Interviewer: What surface of the target does the binder cover?

Designer: A patch of strands and loops on an MmcQ/YjbR family DNA-binding protein from Bacteroidota, mixing aromatic side chains with polar groups and lysines. The helical minibinder covers it mainly with its second helix. Structures and changes in binding alike are computed from modelled interfaces, not measured.

Interviewer: The target sequence is: MNIEEFREYCLSIKGSEEQFSLQTKKILVFKVVSKVFAYLLIEPEDSIFKAYLKCDPERSVELRESYHGINPDKFVTLMWNWITLESDVPDELIKELIQHSADEVIKKLPKKKQEEYRLL

The starting binder, our first parent, is: MSAREYGEETMRLLRELAAGGDTDALYALTVVEQAMLDEDLTEEEKIEFFVKVKQRAEDAIRARQ

Here is the predicted structure of the unmutated complex.
Amino acid sequence: MNIEEFREYCLSIKGSEEQFSLQTKKILVFKVVSKVFAYLLIEPEDSIFKAYLKCDPERSVELRESYHGINPDKFVTLMWNWITLESDVPDELIKELIQHSADEVIKKLPKKKQEEYRLL
Amino acid sequence: MSAREYGEETMRLLRELAAGGDTDALYALTVVEQAMLDEDLTEEEKIEFFVKVKQRAEDAIRARQ
Repeated sequence: MNIEEFREYCLSIKGSEEQFSLQTKKILVFKVVSKVFAYLLIEPEDSIFKAYLKCDPERSVELRESYHGINPDKFVTLMWNWITLESDVPDELIKELIQHSADEVIKKLPKKKQEEYRLL
Repeated sequence: MSAREYGEETMRLLRELAAGGDTDALYALTVVEQAMLDEDLTEEEKIEFFVKVKQRAEDAIRARQ
């Protein structure tokens, strides 16, 4: 999966919106109901495109052990993982992880906001 | 210090690391930006988060010396 395909899939998520980071034009941010579910590096210095997706802690450990292209970062580190694009991570897994990240974000919204999202 | 002051100082440190080529710092800079804008986080939750990221950024700067 390349950067354009990743971006297109993120935008296909119901209710998703994109914006540039205010601090840098190198990062696109994808949101549902004003909550970030994905980050995408669009101007890497080393030509290696990476994304940042939320996953539950137990699954995150398993993914990092299974794929060279899935790694923690050194500053934030909680439930977020680096996904190196055009690596050993299969396209169908990346699509599943995008949907999973969005689902995790929505699940943590107040029930009223979850209902409003469901009716979109 | 307020959450805003912690967040701004944290972003300053992360900008320094990013200028040095640290890609993790670019993501962290954006994560801190988005947390500062998050209306669902309390002041205390923001401070707790920013203090942790700030410490890791300081550690990374020291490691370059």

How does a mutant with leucine 14 to tyrosine, glutamate 33 to proline and aspartate 40 to glutamate fare?

Designer: It is a predicted loss, with no reliable placement on the target. In the parent, Leu14 touches target Phe75, Glu33 grips the target's Ser21 to Gln23 loop, and Asp40 pairs with target Lys35. Proline could disrupt the second helix, but the substitutions cannot be judged separately.

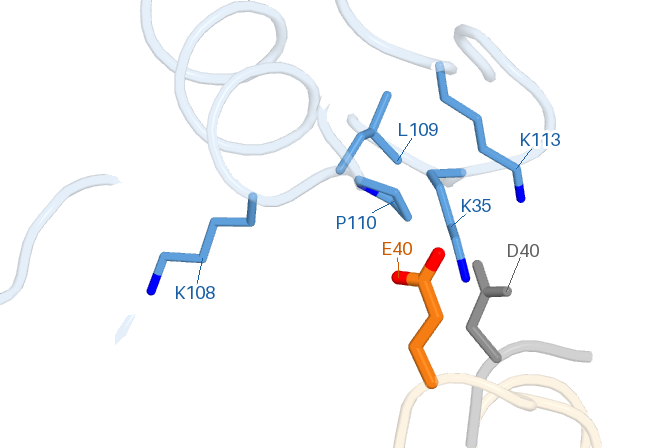
Aspartate 40 to glutamate near target Lys35 and Lys113, with the old side chain gray, the new one orange and target residues blue. In every panel, a dashed line is a polar contact in that particular model; the text counts only contacts that most of the models share.

Interviewer: What about leucine 26 to phenylalanine, glutamate 33 to alanine and glutamine 34 to asparagine?

Designer: Computed binding goes down, and the binder's position is again uncertain. The parent's Leu26 rests on target Thr24, and Gln34 hydrogen-bonds to target Lys31. Alanine cannot make Glu33's side-chain hydrogen bonds, though any of the three may be responsible.

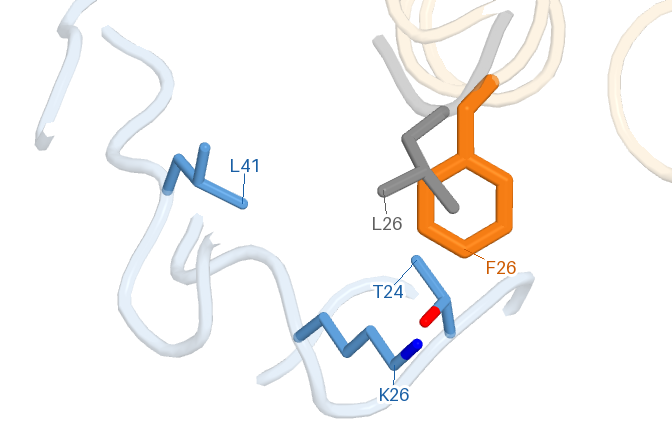
Leucine 26 to phenylalanine, with target Thr24, Lys26 and Leu41.

Interviewer: And glutamate 33 to aspartate alone?

Designer: That is predicted to be neutral. The shorter acid gives up target Ser21 and Leu22 but still hydrogen-bonds to Gln23, which may be enough. Glu33 stays.

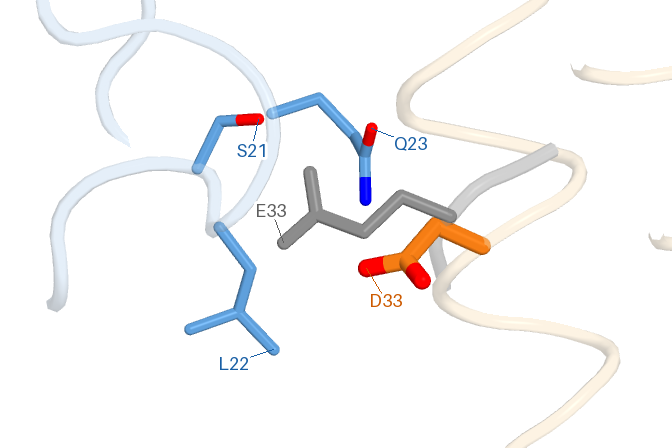
Glutamate 33 to aspartate, with target Ser21, Leu22 and Gln23.

Interviewer: What does aspartate 22 to arginine do?

Designer: Computed binding hardly moves. The salt bridge to target Lys74 disappears, and arginine only grazes Lys74 and Phe75, so that charge pair seems dispensable. The parent is unchanged.

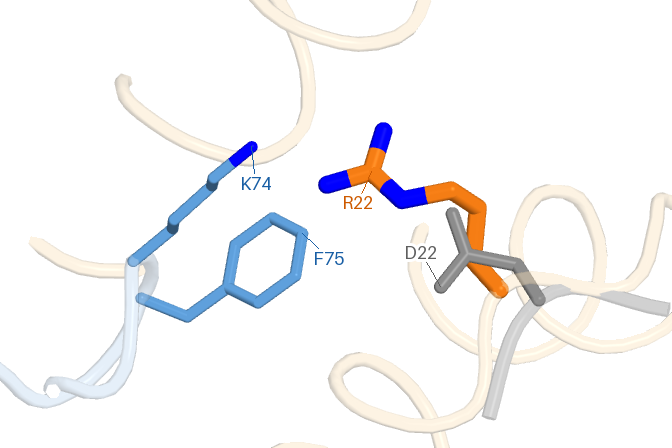
Aspartate 22 to arginine, with target Lys74 and Phe75.

Interviewer: How about aspartate 24 to serine?

Designer: The modelled interface holds level, and Asp24 remains. Aspartate hydrogen-bonds to the target's Lys74 backbone and Trp82, but sits near the like-charged Asp73. Serine trades those bonds for one to Asp73 and removes the repulsion, plausibly an even exchange.

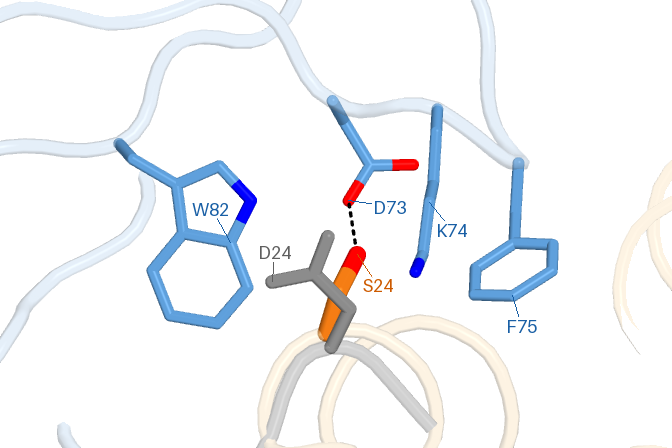
Aspartate 24 to serine, with target Asp73, Lys74, Phe75 and Trp82.

Interviewer: Threonine 23 to valine?

Designer: No real change is predicted, so threonine stays. These similarly shaped residues both lie against target Trp82, suggesting the hydroxyl matters little.

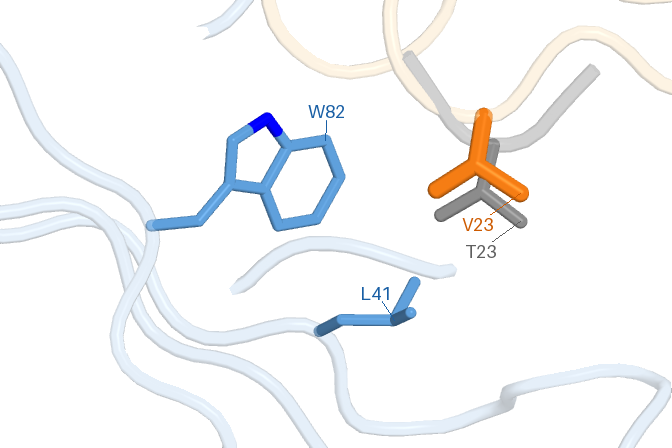
Threonine 23 to valine, with target Leu41 and Trp82.

Interviewer: Take alanine 25 to glutamate, glutamate 33 to threonine and alanine 60 to proline together.

Designer: The modelled interface deteriorates, with no trustworthy docked arrangement. Both parent alanines touch target Phe75, so a charge or a helix-breaking proline could be unwelcome there. Threonine may also fall short of the loop Glu33 holds. The cause stays unresolved.

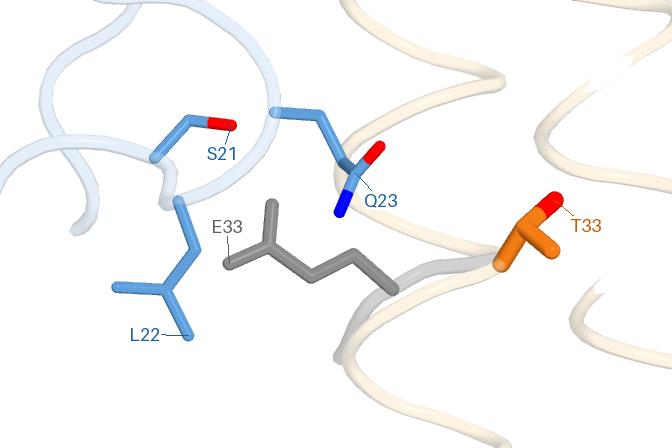
Glutamate 33 to threonine, laid onto the parent's pose, with target Ser21, Leu22 and Gln23.

Interviewer: What happens with tyrosine 27 to methionine?

Designer: It gives a predicted gain and becomes the parent. Methionine keeps the packing against target Ile27, Tyr39, Tyr52 and Trp82, while dropping tyrosine's contacts with target Leu41, Lys50 and Ala51, backbone hydrogen bonds included. A slimmer nonpolar side chain may fit this hydrophobic patch more comfortably.

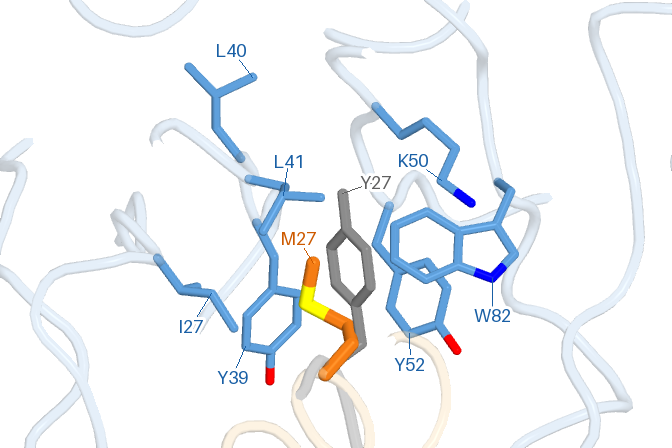
Tyrosine 27 to methionine, with target Ile27, Tyr39, Tyr52 and Trp82.

Interviewer: And arginine 56 to asparagine?

Designer: Computed binding is about the same, and arginine is retained. Both touch target Phe75 and hydrogen-bond to its backbone, so a donor seems sufficient without the charge.

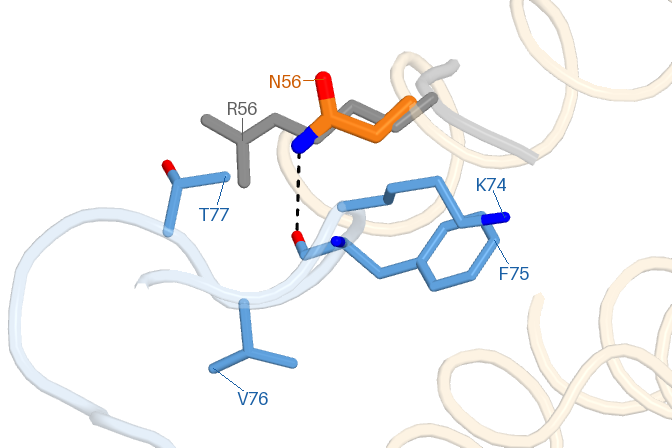
Arginine 56 to asparagine, with target Lys74 through Thr77.

Interviewer: What of glycine 20 to alanine, lysine 52 to arginine and glutamate 58 to arginine?

Designer: The modelled interface improves, and all three carry forward. None has a lasting target contact before or after, so direct contacts don't explain it. Elsewhere, binder Met11 regains target Gln23 and binder Arg56 hydrogen-bonds to target Thr77, hinting at an indirect effect.

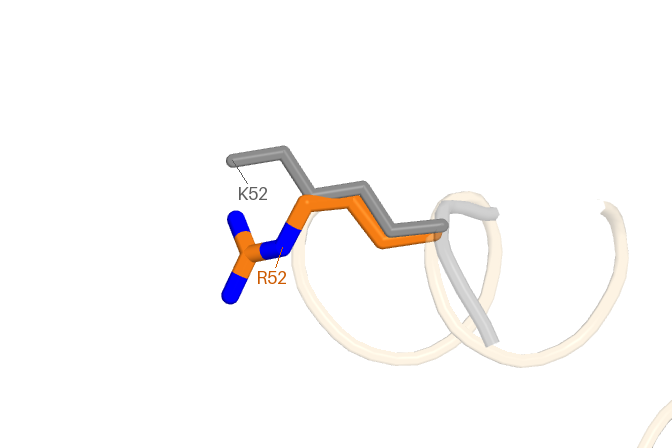
Lysine 52 to arginine, with no target residue near enough to draw.

Interviewer: How about glycine 7 to alanine, leucine 37 to lysine and phenylalanine 49 to leucine?

Designer: This mutant is predicted to be beneficial and is the new parent. Position 7 stays off the interface, 37 goes from brushing target Leu22 to brushing Gln19, and 49 leaves target Val76. Meanwhile, binder Asp24 gains a salt bridge to target Lys74 and escapes Asp73's repulsion. That shift may help, as may alanine's helix preference, but no single substitution can be credited.

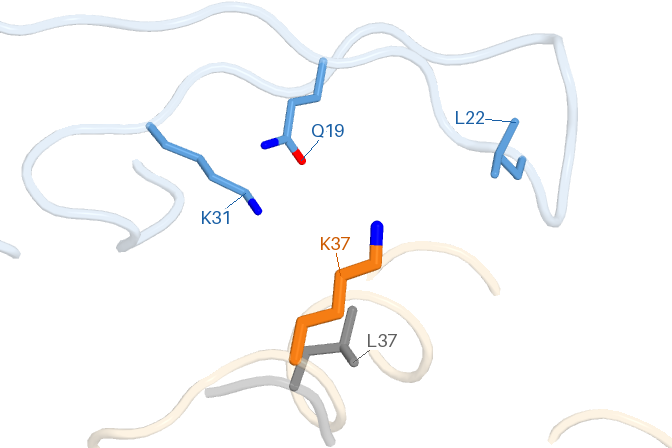
Leucine 37 to lysine, with target Gln19, Leu22 and Lys31.

Interviewer: What does methionine 27 to isoleucine do?

Designer: Computed binding goes up, and isoleucine joins the parent. It meets the same target residues, Ile27, Tyr39, Tyr52 and Trp82, perhaps filling the space with less flexibility to lose. Binder Gln34 also adds a hydrogen bond to target Gln19.

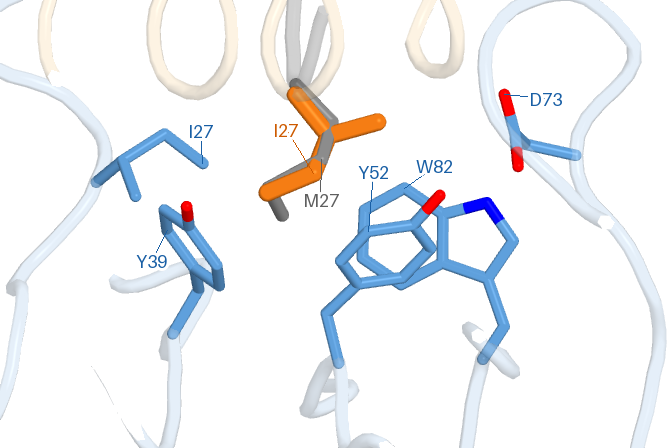
Methionine 27 to isoleucine, with target Ile27, Tyr39, Tyr52 and Trp82.

Interviewer: And threonine 23 to valine in this parent?

Designer: Again it is predicted to be neutral and is left out. Valine now reaches target Leu41 and Lys50 as well as Trp82, but extra contacts need not bring a benefit.

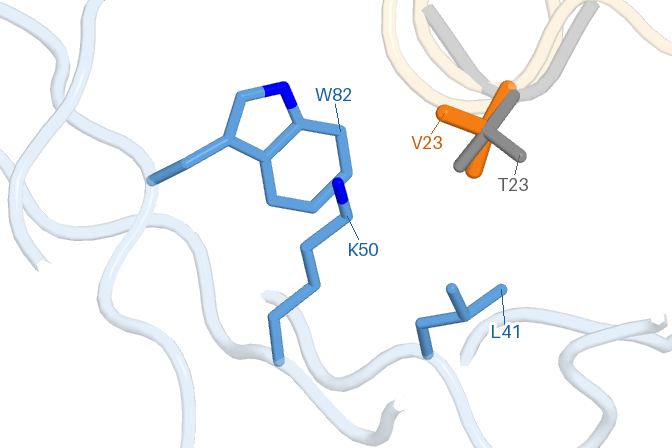
Threonine 23 to valine, with target Leu41, Lys50 and Trp82.

Interviewer: What about leucine 26 to arginine, lysine 37 to serine and arginine 52 to glutamine?

Designer: That is a large predicted loss. Leu26 lies against target Thr24 and Lys26, whereas arginine pairs with target Glu45 but brings positive charge near Lys26. The other two positions lose only glancing contacts, and binder Asp24 loses its salt bridge. Repulsion and lost packing are plausible causes, though neither is isolated.

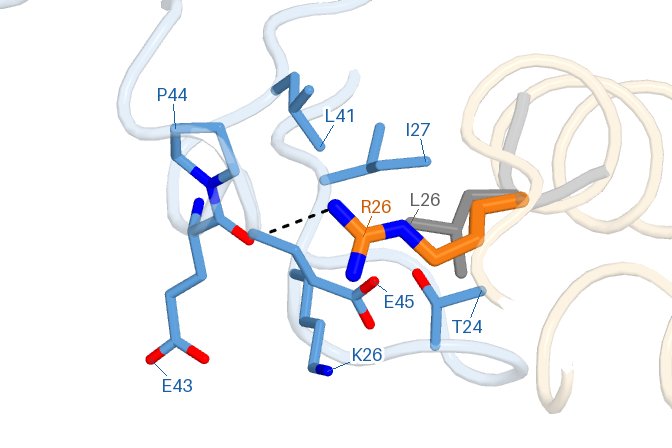
Leucine 26 to arginine, with target Thr24, Lys26 and Glu45.

Interviewer: Aspartate 24 to phenylalanine?

Designer: Computed binding goes down sharply. The ring touches target Asp73, Lys74, Phe75 and Trp82, but forfeits the Lys74 salt bridge and the hydrogen bonds to Lys74's backbone and Trp82. Bulk apparently cannot replace polar bonding here.

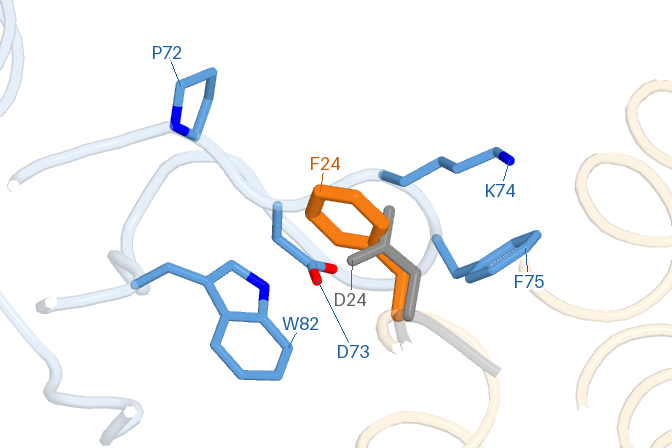
Aspartate 24 to phenylalanine, with target Asp73, Lys74, Phe75 and Trp82.

Interviewer: What happens with isoleucine 27 to glycine?

Designer: The modelled interface deteriorates greatly. Glycine loses target Tyr39 and Tyr52 and scarcely reaches target Ile27 and Trp82, while binder Thr23, Asp24 and Thr30 also shed contacts. It probably leaves a cavity and loosens the helix.

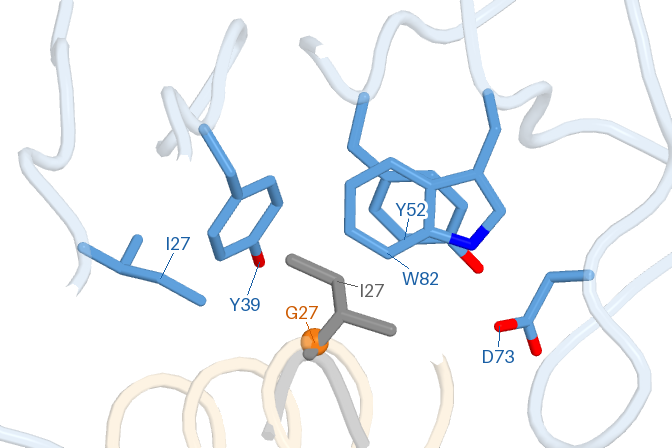
Isoleucine 27 to glycine, with target Ile27, Tyr39, Tyr52 and Trp82.

Interviewer: And aspartate 40 to glutamate alone?

Designer: The prediction is essentially unchanged, so aspartate stays. In this parent it touches target Pro110 and pairs with Lys113. Glutamate does both too, suggesting that this loop accepts either length.

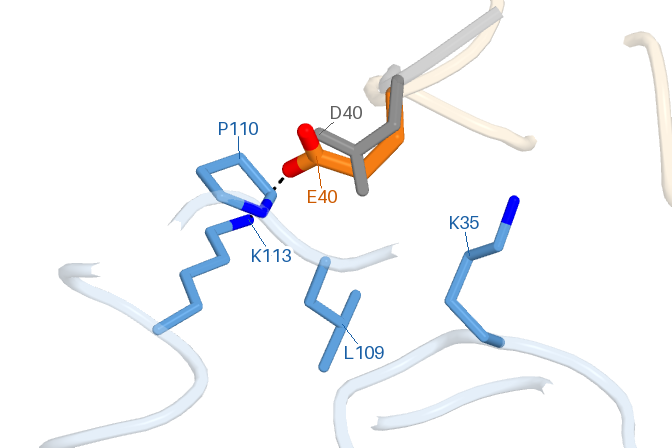
Aspartate 40 to glutamate, with target Pro110 and Lys113.

Interviewer: How does aspartate 24 to threonine fare?

Designer: It is predicted to be strongly deleterious. Threonine touches only target Trp82, losing all of aspartate's polar bonds. Serine was tolerated, but it found a replacement hydrogen bond, and that earlier parent had no salt bridge here to lose.

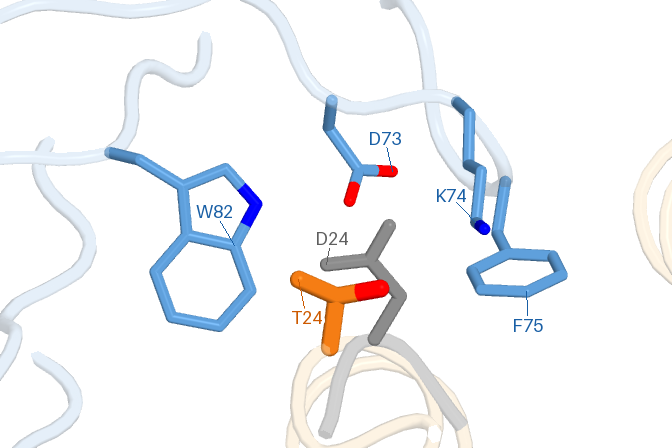
Aspartate 24 to threonine, with target Asp73, Lys74, Phe75 and Trp82.

Interviewer: What about leucine 26 to phenylalanine alone?

Designer: Computed binding goes down, so leucine remains. Both rest on target Thr24 and Lys26, leaving no clear explanation in the contacts, though the rigid ring may fit less well.

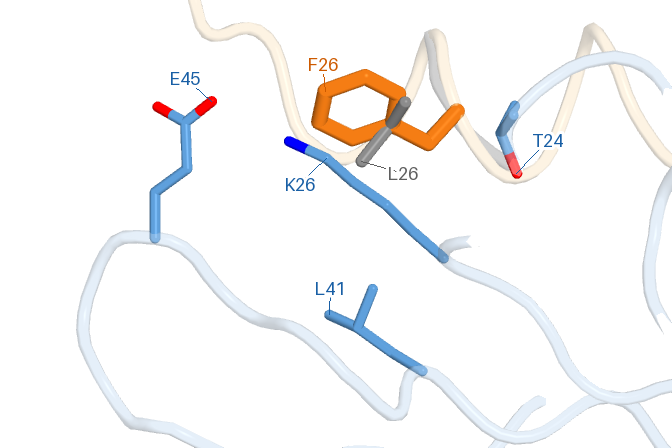
Leucine 26 to phenylalanine, with target Thr24 and Lys26.

Interviewer: Which design comes out best?

Designer: The parent carrying Ala7, Ala20, Ile27, Lys37, Leu49, Arg52 and Arg58. Its interface is confidently modelled, with a large predicted gain over the start.

Its sequence is: MSAREYAEETMRLLRELAAAGDTDALIALTVVEQAMKDEDLTEEEKIELFVRVKQRARDAIRARQ

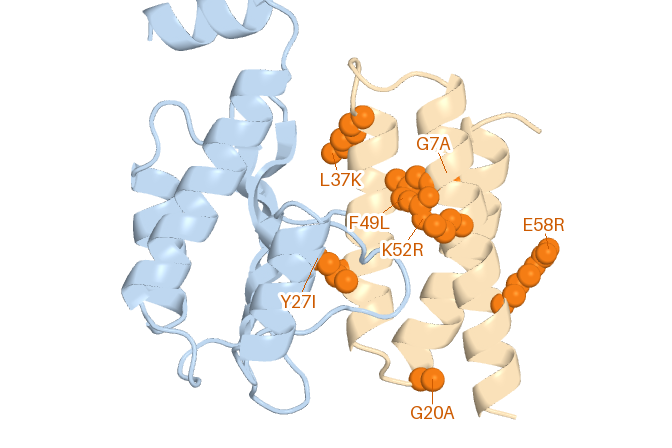
The final complex, with the target pale blue, the binder pale orange and side chains differing from the start as orange spheres.

Interviewer: So what does this target want from a binder?

Designer: The predictions favor a medium-sized hydrophobic residue at binder position 27, isoleucine being the best tried, against target Ile27, Tyr39, Tyr52 and Trp82. At 24 they favor a small polar residue able to bond with the target's Asp73 to Phe75 loop, such as aspartate pairing with Lys74. At 26 they favor leucine.

Around these, the best model holds target Phe75 with binder Leu14, Leu17, Ala28, Val53, Arg56 and Ala60, and the target's Ser21 to Gln23 loop with Glu33. Either acid serves at 33, while every mutant lacking one there fares worse, though always with other substitutions. Positions 22, 23, 40 and 56 tolerate the replacements tried.

The predictions argue against glycine or tyrosine at 27, phenylalanine or threonine at 24, and phenylalanine at 26, and more tentatively against arginine at 26 or proline within the helices.